A lone arginine supplies the only charged side chain in this binding site, amid tyrosines, prolines and small polar residues. The site belongs to an avidin/streptavidin protein from Shewanella denitrificans, and the binder is a 112-residue nanobody. Every structure and verdict here comes from prediction rather than measurement.

The target: MAMAQELTAMSAWVNQDGSTLYINSINAQGELTGSYINRAAGFACQNSPYPVNGWVFGTAISFSTKWLNSVESCNSITSWSGFYINTGGQGKISTLWQLVVNGSSSPSQILKGQDVFSQTSA

The starting nanobody: EVQLVESGGGLVQAGGSLRLSCVASGITISNETLAWYRQPPGNERDWVATIIFEFADYADSVKGRFTVSRDNAKNTLYLQMNSLEPEDTATYYCWDLSHDIWGQGTLVTVSS

Computed backbone of the complex, before any changes:
């Protein structure tokens, strides 16, 4: 019945590559915590979750992960910036992302792309 | 202090079942991202399963045979392992993402 008009905590979002963003909490200040599981081909750091921190302001969202945990480190940071919309009952987060490898010295070394996340259920 | 303690490992024949437990203290597991990993003898740790809130995901090699779950009242993560194969022989560890901590592990040996 209720339409999802804003991003909510304890939710899961799968992108076009099968990678999943889990939003664990959003506090009263809009601070977001969560985890990210990478499934994109051609990037290491597969299958293990990485911590996510970011912000929500209405439909605007940003979040980042440092690809470092005790399982595997990929010596880089990815940041996503985007927006949430609900079209026909389907929630989506459309983002642009940038990935920076430790030791980069030129903006031309920054990788970038687009990820579109669709809300999933358990 | 945050601690994870695994138990339930042992020797089992191929085709058998075991249930592993991971008791957490110092955190409430209901909102945590938790995972099971295993380290076969002489090899690196391999991901087995992840549970996040109500969502679960599994490595292809265990999908359909293993089930991860949690009991929030007991603050305990479980791994139900069915149809065990000798290749499942490993030390099994639970892991908490937020604190990046591991338990000490529990050994599972599957004999043919």
């Amino acid at each position: 019945m209720a339409m999802a008009q804003e991003l909510t905590a304890m939710s899961a979002w799968v992108n076009q590559d099968g990678s999943t963003l889990y939003i664990n909490s959003i506090n009263a200040q809009g601070e977001l915590t969560g985890s990210y599981i990478n499934r994109a081909a051609g990037f290491a750091c597969q299958n293990s979750p990485y911590p996510v921190n970011g912000w929500v302001f209405g439909t605007a969202i940003s979040f980042s992960t440092k690809w470092l945990n005790s399982v595997e480190s990929c010596n880089s940071i990815t940041s996503w910036s985007g927006f949430y919309i609900n079209t026909g009952g389907q929630g989506k987060i459309s983002t642009l992302w940038q990935l920076v490898v430790n030791g980069s010295s030129s903006p031309s070394q920054i990788l970038k792309g687009q990820d579109v996340f669709s809300q999933t259920s358990a | 202090e945050v601690q994870l303690v695994e138990s339930g490992g042992g020797l089992v024949q191929a085709g058998g079942s075991l249930r592993l437990s991971c008791v957490a203290s110092g955190i409430t597991i209901s909102n945590e991202t938790l995972a099971w990993y295993r380290q076969p003898p002489g090899n690196e740790r391999d991901w087995v399963a992840t549970i996040i809130f109500e969502f679960a995901d599994y490595a292809d090699s265990v999908k359909g045979r293993f089930t991860v779950s949690r009991d929030n009242a007991k603050n305990t993560l479980y791994l139900q392992m069915n149809s065990l194969e000798p290749e499942d022989t490993a030390t099994y560890y639970c892991w908490d993402l937020s604190h990046d901590i591991w338990g000490q592990g529990t050994l599972v040996t599957v004999s043919s």

Numbering runs sequentially along each chain, with no antibody scheme. In the starting model, the binder's CDR2 loop lies against target M10, A12, Y22 and that arginine, R39. Its CDR3 loop covers target P49 to P51 and reaches N69 and S70. Each trial mutates the best design so far, called the reference.

## Trial 1: I52V

The binder bearing I52V is predicted to engage the target more tightly than the starting design does. This CDR2 position rests against target Y22 with either side chain, while binder T33 gains contact with target S35, and binder T50 with target I37. Trimming a carbon may let these neighbours settle closer. The variant becomes the reference.

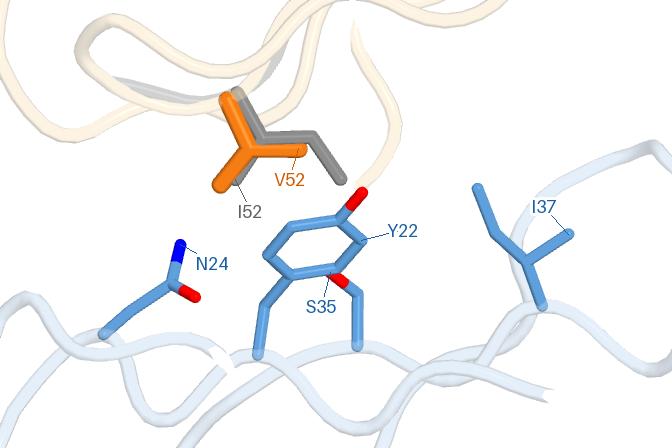
I52V with target Y22, N24, S35 and I37, showing the old side chain in gray, the new in orange and the target's residues in blue. Throughout, dashed lines are the polar contacts of just the one model drawn; the description keeps to bonds found in a majority of the models.

## Trial 2: V52T, D57Y and W95S

What V52T, D57Y and W95S do together is sharply reduce predicted binding. In the reference, V52 touches target Y22, D57 in CDR2 forms a salt bridge with target R39, and W95 in CDR3 lies against target P49 and N69. The variant cannot be placed reliably. Losing a charge and a large ring could both hurt, but their effects are inseparable here. The reference stands.

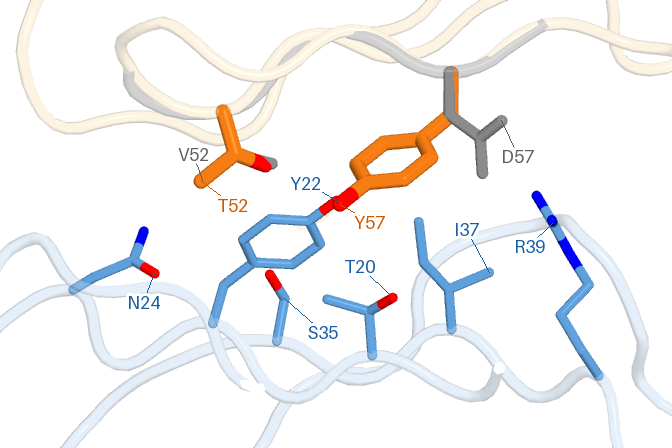
D57Y and V52T, laid onto the earlier design's pose, near target Y22, I37 and R39.

## Trial 3: L97M

With L97M, predicted binding improves greatly relative to the reference. Leucine and methionine at this CDR3 position touch the same target residues: S35, P49, Y50 and P51. Elsewhere, binder W95 picks up target V71 and binder D100 picks up target N69, while binder T33 loses a hydrogen bond to target N24. Flexible, unbranched methionine may fit the patch better and help the loop settle. M97 is carried forward.

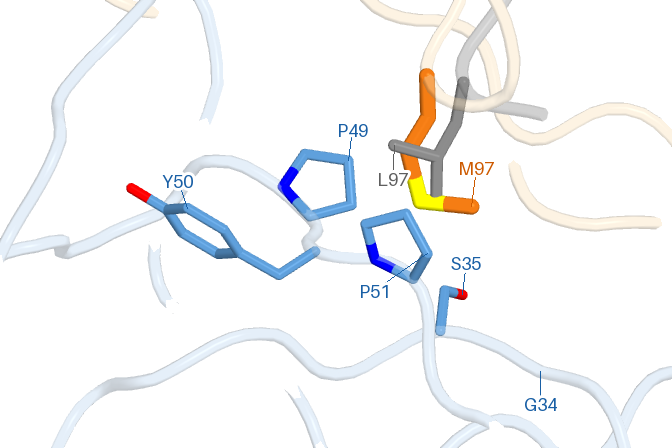
L97M with target S35, P49, Y50 and P51.

## Trial 4: S30D

Carrying S30D, the binder is about unchanged in predicted binding. Neither side chain at this CDR1 position keeps contact with the target, so the added charge presumably has nothing to act on. The reference retains S30.

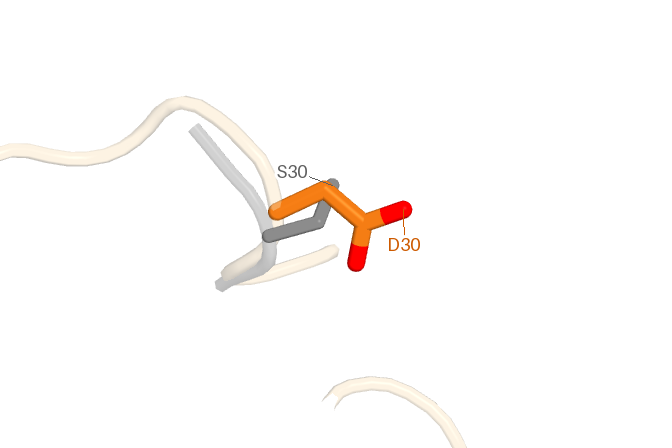
S30D, with no target residue close enough to draw.

## Trial 5: F53I, A56T and H99F

Taken as a set, F53I, A56T and H99F are expected to give tighter binding than the reference. In CDR2, F53 touches target M10, S11, I23 and N24, whereas I53 keeps only M10 and N24, and binder F55 now reaches target S11. Binder positions 56 in CDR2 and 99 in CDR3 have no lasting target contact before or after. No single mutation can take the credit, and all three join the reference.

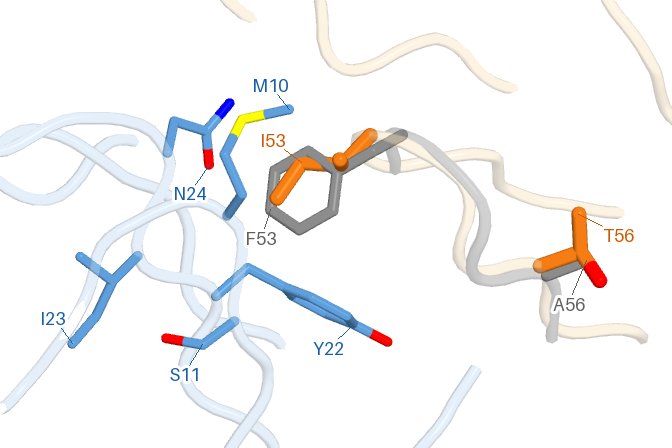
F53I and A56T with target M10, S11, Y22, I23 and N24.

## Trial 6: T33R

The T33R variant's predicted engagement with the target fades sharply. In CDR1, T33 hydrogen bonds to target S35 and sits against target P49. With arginine there, no dependable binding arrangement emerges, perhaps because so long a side chain cannot fit where threonine does. T33 stays.

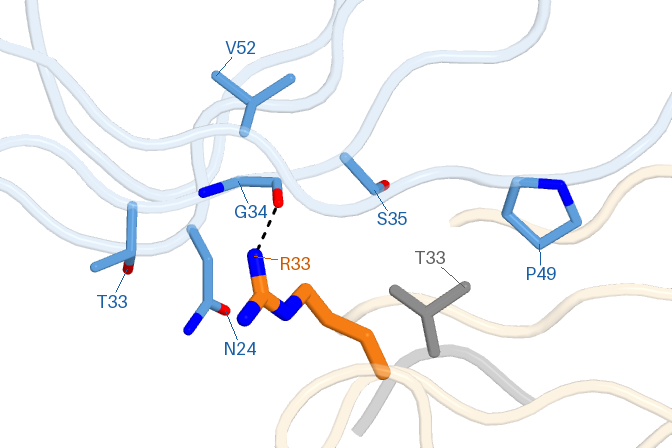
T33R with target N24, G34, S35 and P49.

## Trial 7: F55Q

The binder bearing F55Q is modelled to engage the target far less tightly than the reference does. The CDR2 phenylalanine spreads across target S11, A12, Y22, S121 and A122. Glutamine keeps Y22 and A122 and hydrogen bonds to the backbone of S121, but lets go of S11 and A12. That polar bond seems a poor trade for a broad nonpolar ring, and the mutation is dropped.

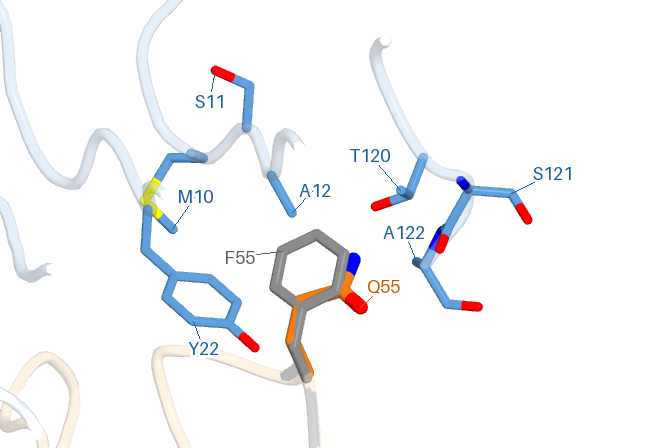
F55Q with target S11, A12, Y22, S121 and A122.

## Trial 8: M97L

What M97L does, basically, is reduce predicted binding. The restored leucine holds target P49, Y50 and P51 but loses S35, while binder W95 gains a hydrogen bond to target S70. Leucine also trails methionine in trial 3, where both touch S35, so overall fit is a likelier explanation than that contact alone. The reference keeps M97.

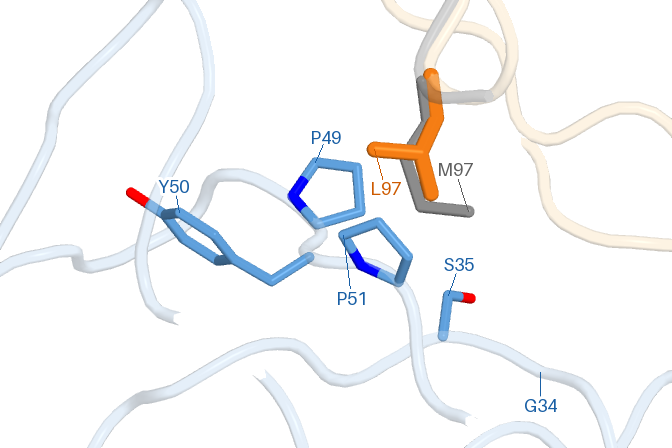
M97L with target S35, P49, Y50 and P51.

## Trial 9: F55M, D57K and D100H

With F55M, D57K and D100H, computed binding deteriorates severely, and the binder's placement becomes uncertain. The changes remove the F55 ring, reverse the charge facing target R39, and replace the CDR3 aspartate that hydrogen bonds to target S70. Any of these could contribute, and none is kept.

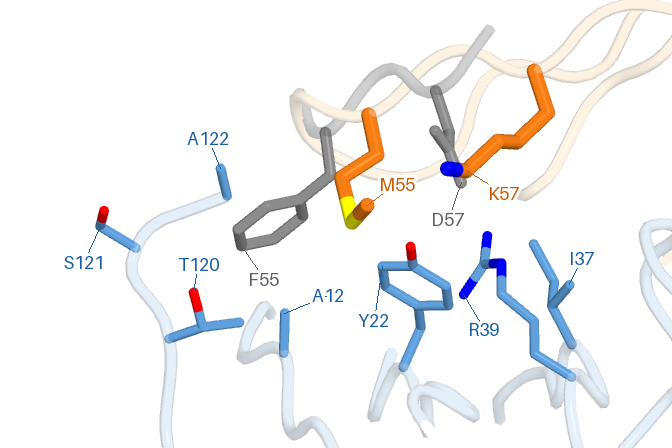
F55M and D57K with target A12, Y22, R39, S121 and A122.

## Trial 10: D57S

Carrying D57S, the binder is impaired in predicted binding relative to the reference. Aspartate pairs its negative charge with target R39, while neutral serine only grazes the arginine. The lost salt bridge is the probable cost, and D57 remains.

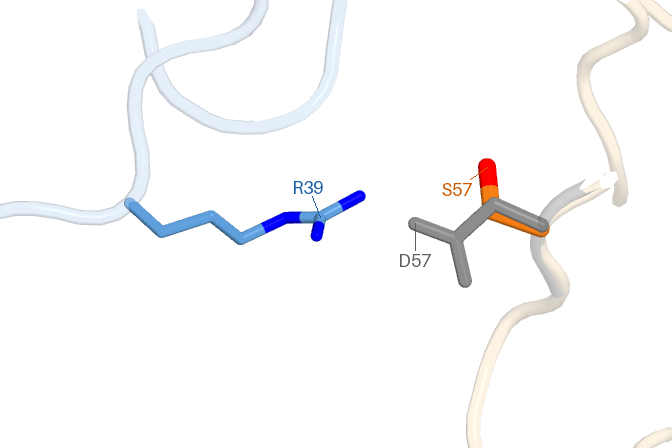
D57S with target R39.

## Trial 11: I53R

Taken alone, the I53R variant is expected to bind less tightly than the reference. Isoleucine nestles against target M10 and N24. Arginine still touches M10 and swaps the packing against N24 for a hydrogen bond, which may not repay the cost of drawing a charged group partly out of water. I53 is retained.

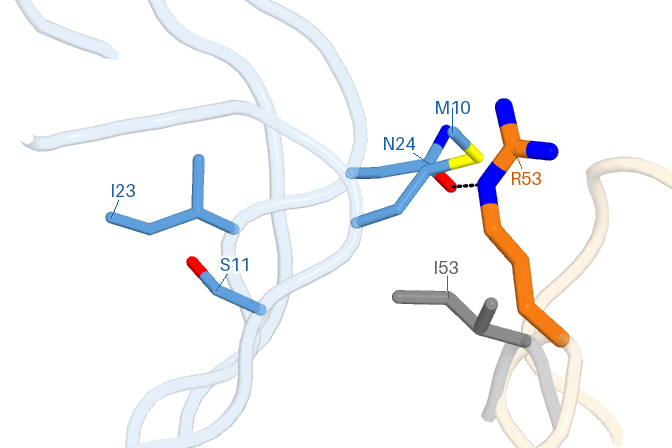
I53R with target M10, S11, I23 and N24.

## Trial 12: D100H

The D100H variant's modelled engagement with the target falls steeply. Binder D100 lies against target N69 and S70, hydrogen bonding to both the backbone and side chain of the serine. Histidine scarcely brushes S70. Binder W95 gains a hydrogen bond to that serine and framework W102 leans on it, but these apparently cannot stand in for the aspartate's bonds. The reference is unchanged.

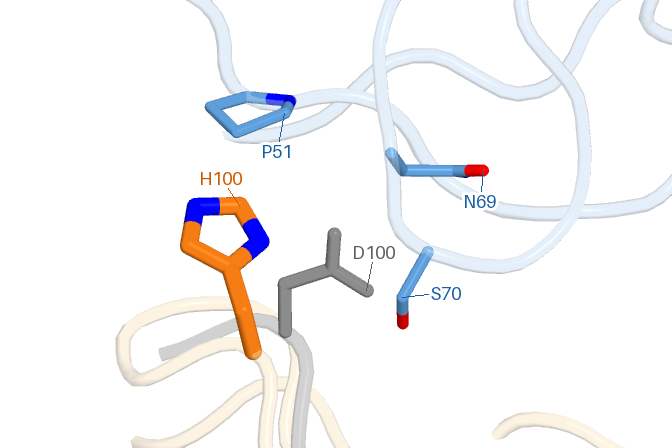
D100H with target P51, N69 and S70.

## Trial 13: T33Y, V52L and D100E

The binder bearing T33Y, V52L and D100E is predicted to engage the target far less tightly than the reference does. Each mutation enlarges a contact residue: T33 meets target S35 and P49, V52 meets target Y22, and D100 meets target N69 and S70. Crowding is plausible, but there is no trustworthy model of the complex to confirm it. All three are discarded.

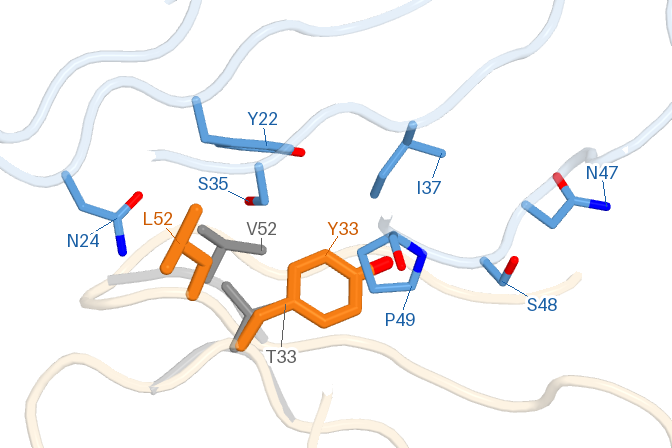
T33Y and V52L, laid onto the earlier design's pose, near target Y22, S35 and P49.

## Trial 14: I53V, F55W and D100F

What I53V, F55W and D100F do is cut predicted binding drastically. They shrink the side chain beside target M10, enlarge the ring beside target Y22 and remove the carboxylate that holds target S70. The variant finds no convincing position on the target, leaving the cause unresolved. The reference stands.

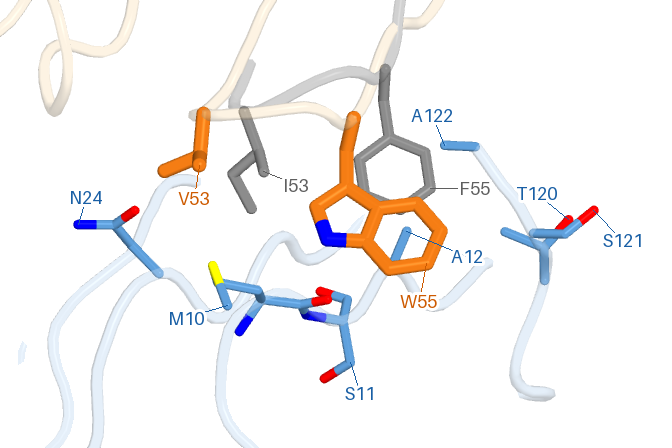
F55W and I53V with target M10, S11, A12, N24 and A122.

## Trial 15: D100F

With D100F by itself, computed binding deteriorates greatly. Phenylalanine reaches more widely than aspartate, touching target P51 and L68 as well as N69 and S70, and its backbone hydrogen bonds to S70. Binder W95 also gains a bond to that serine, while binder T33 loses its bond to target S35. As with histidine, the missing carboxylate seems to outweigh the new contacts. D100 stays.

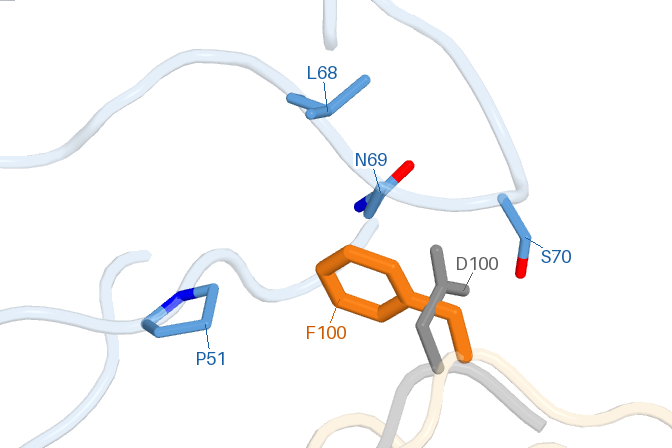
D100F with target P51, L68, N69 and S70.

## Trial 16: D57V

Carrying D57V, the binder is severely impaired in predicted binding. The salt bridge gives way to glancing contact with target Y22 and R39. Serine and valine both lose the charge, but valine costs more, possibly because a branched, nonpolar group is a poorer neighbour for arginine. The mutation is dropped.

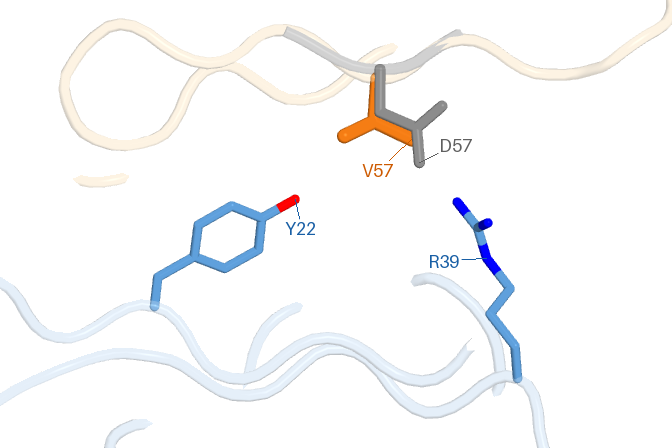
D57V with target Y22 and R39.

## Trial 17: N31D

Taken alone, the N31D variant is expected to bind about as tightly as the reference. The backbone of N31, in CDR1, hydrogen bonds to target N24, whereas D31 has no persistent target contact. That bond appears to contribute little. The reference keeps N31.

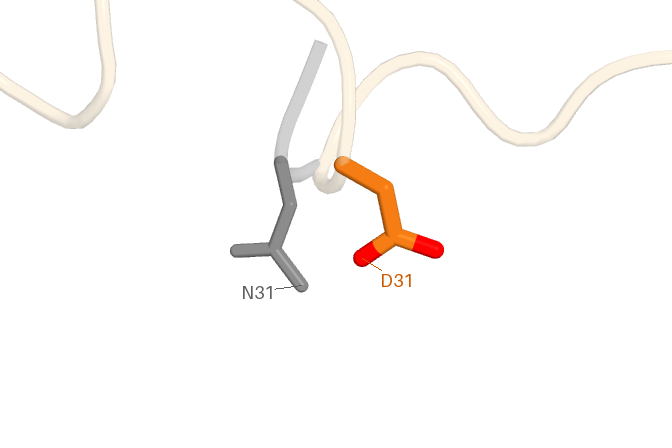
N31D, with no target residue near enough to show.

## The final design

The best design is the one from trial 5, carrying I52V, F53I, A56T, L97M and H99F. It is predicted to bind far better than the starting nanobody, and its interface is modelled with confidence.

Its sequence: EVQLVESGGGLVQAGGSLRLSCVASGITISNETLAWYRQPPGNERDWVATIVIEFTDYADSVKGRFTVSRDNAKNTLYLQMNSLEPEDTATYYCWDMSFDIWGQGTLVTVSS

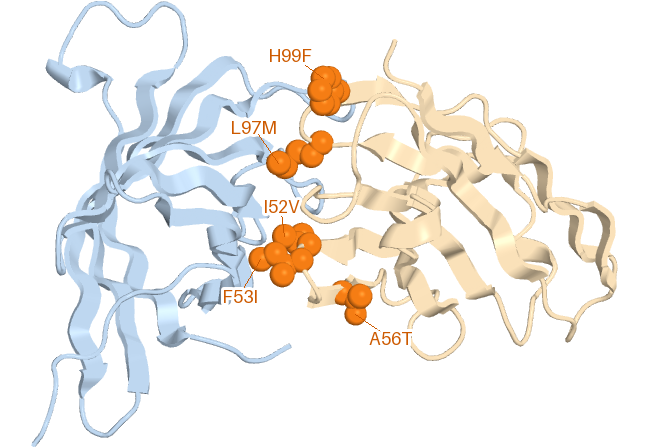
The whole final complex, with the target in pale blue, the binder in pale orange and side chains that differ from the start as orange spheres.

## What this target wants

The predictions favor aspartates as polar anchors: binder D57 to pair with target R39, and binder D100 to hydrogen bond with target S70. They also favor closely fitted nonpolar side chains. Binder F55 covers the patch around target A12 and Y22, V52 does better than isoleucine beside Y22, and M97 does better than leucine over target P49 to P51. Binder position 53 prefers isoleucine to arginine, and compact, polar T33 suits the space by target S35. Binder W95 and the framework aromatics Y37, W47 and W102 complete the interface, though none is tested alone.

The predictions argue against replacing either aspartate, trading the F55 ring for glutamine, or putting arginine at binder position 33 or 53. Negative charge at binder position 30 or 31 brings no clear gain. On this surface, a new hydrogen bond or a wider footprint does not guarantee better predicted binding, so weigh each against what the old side chain provides.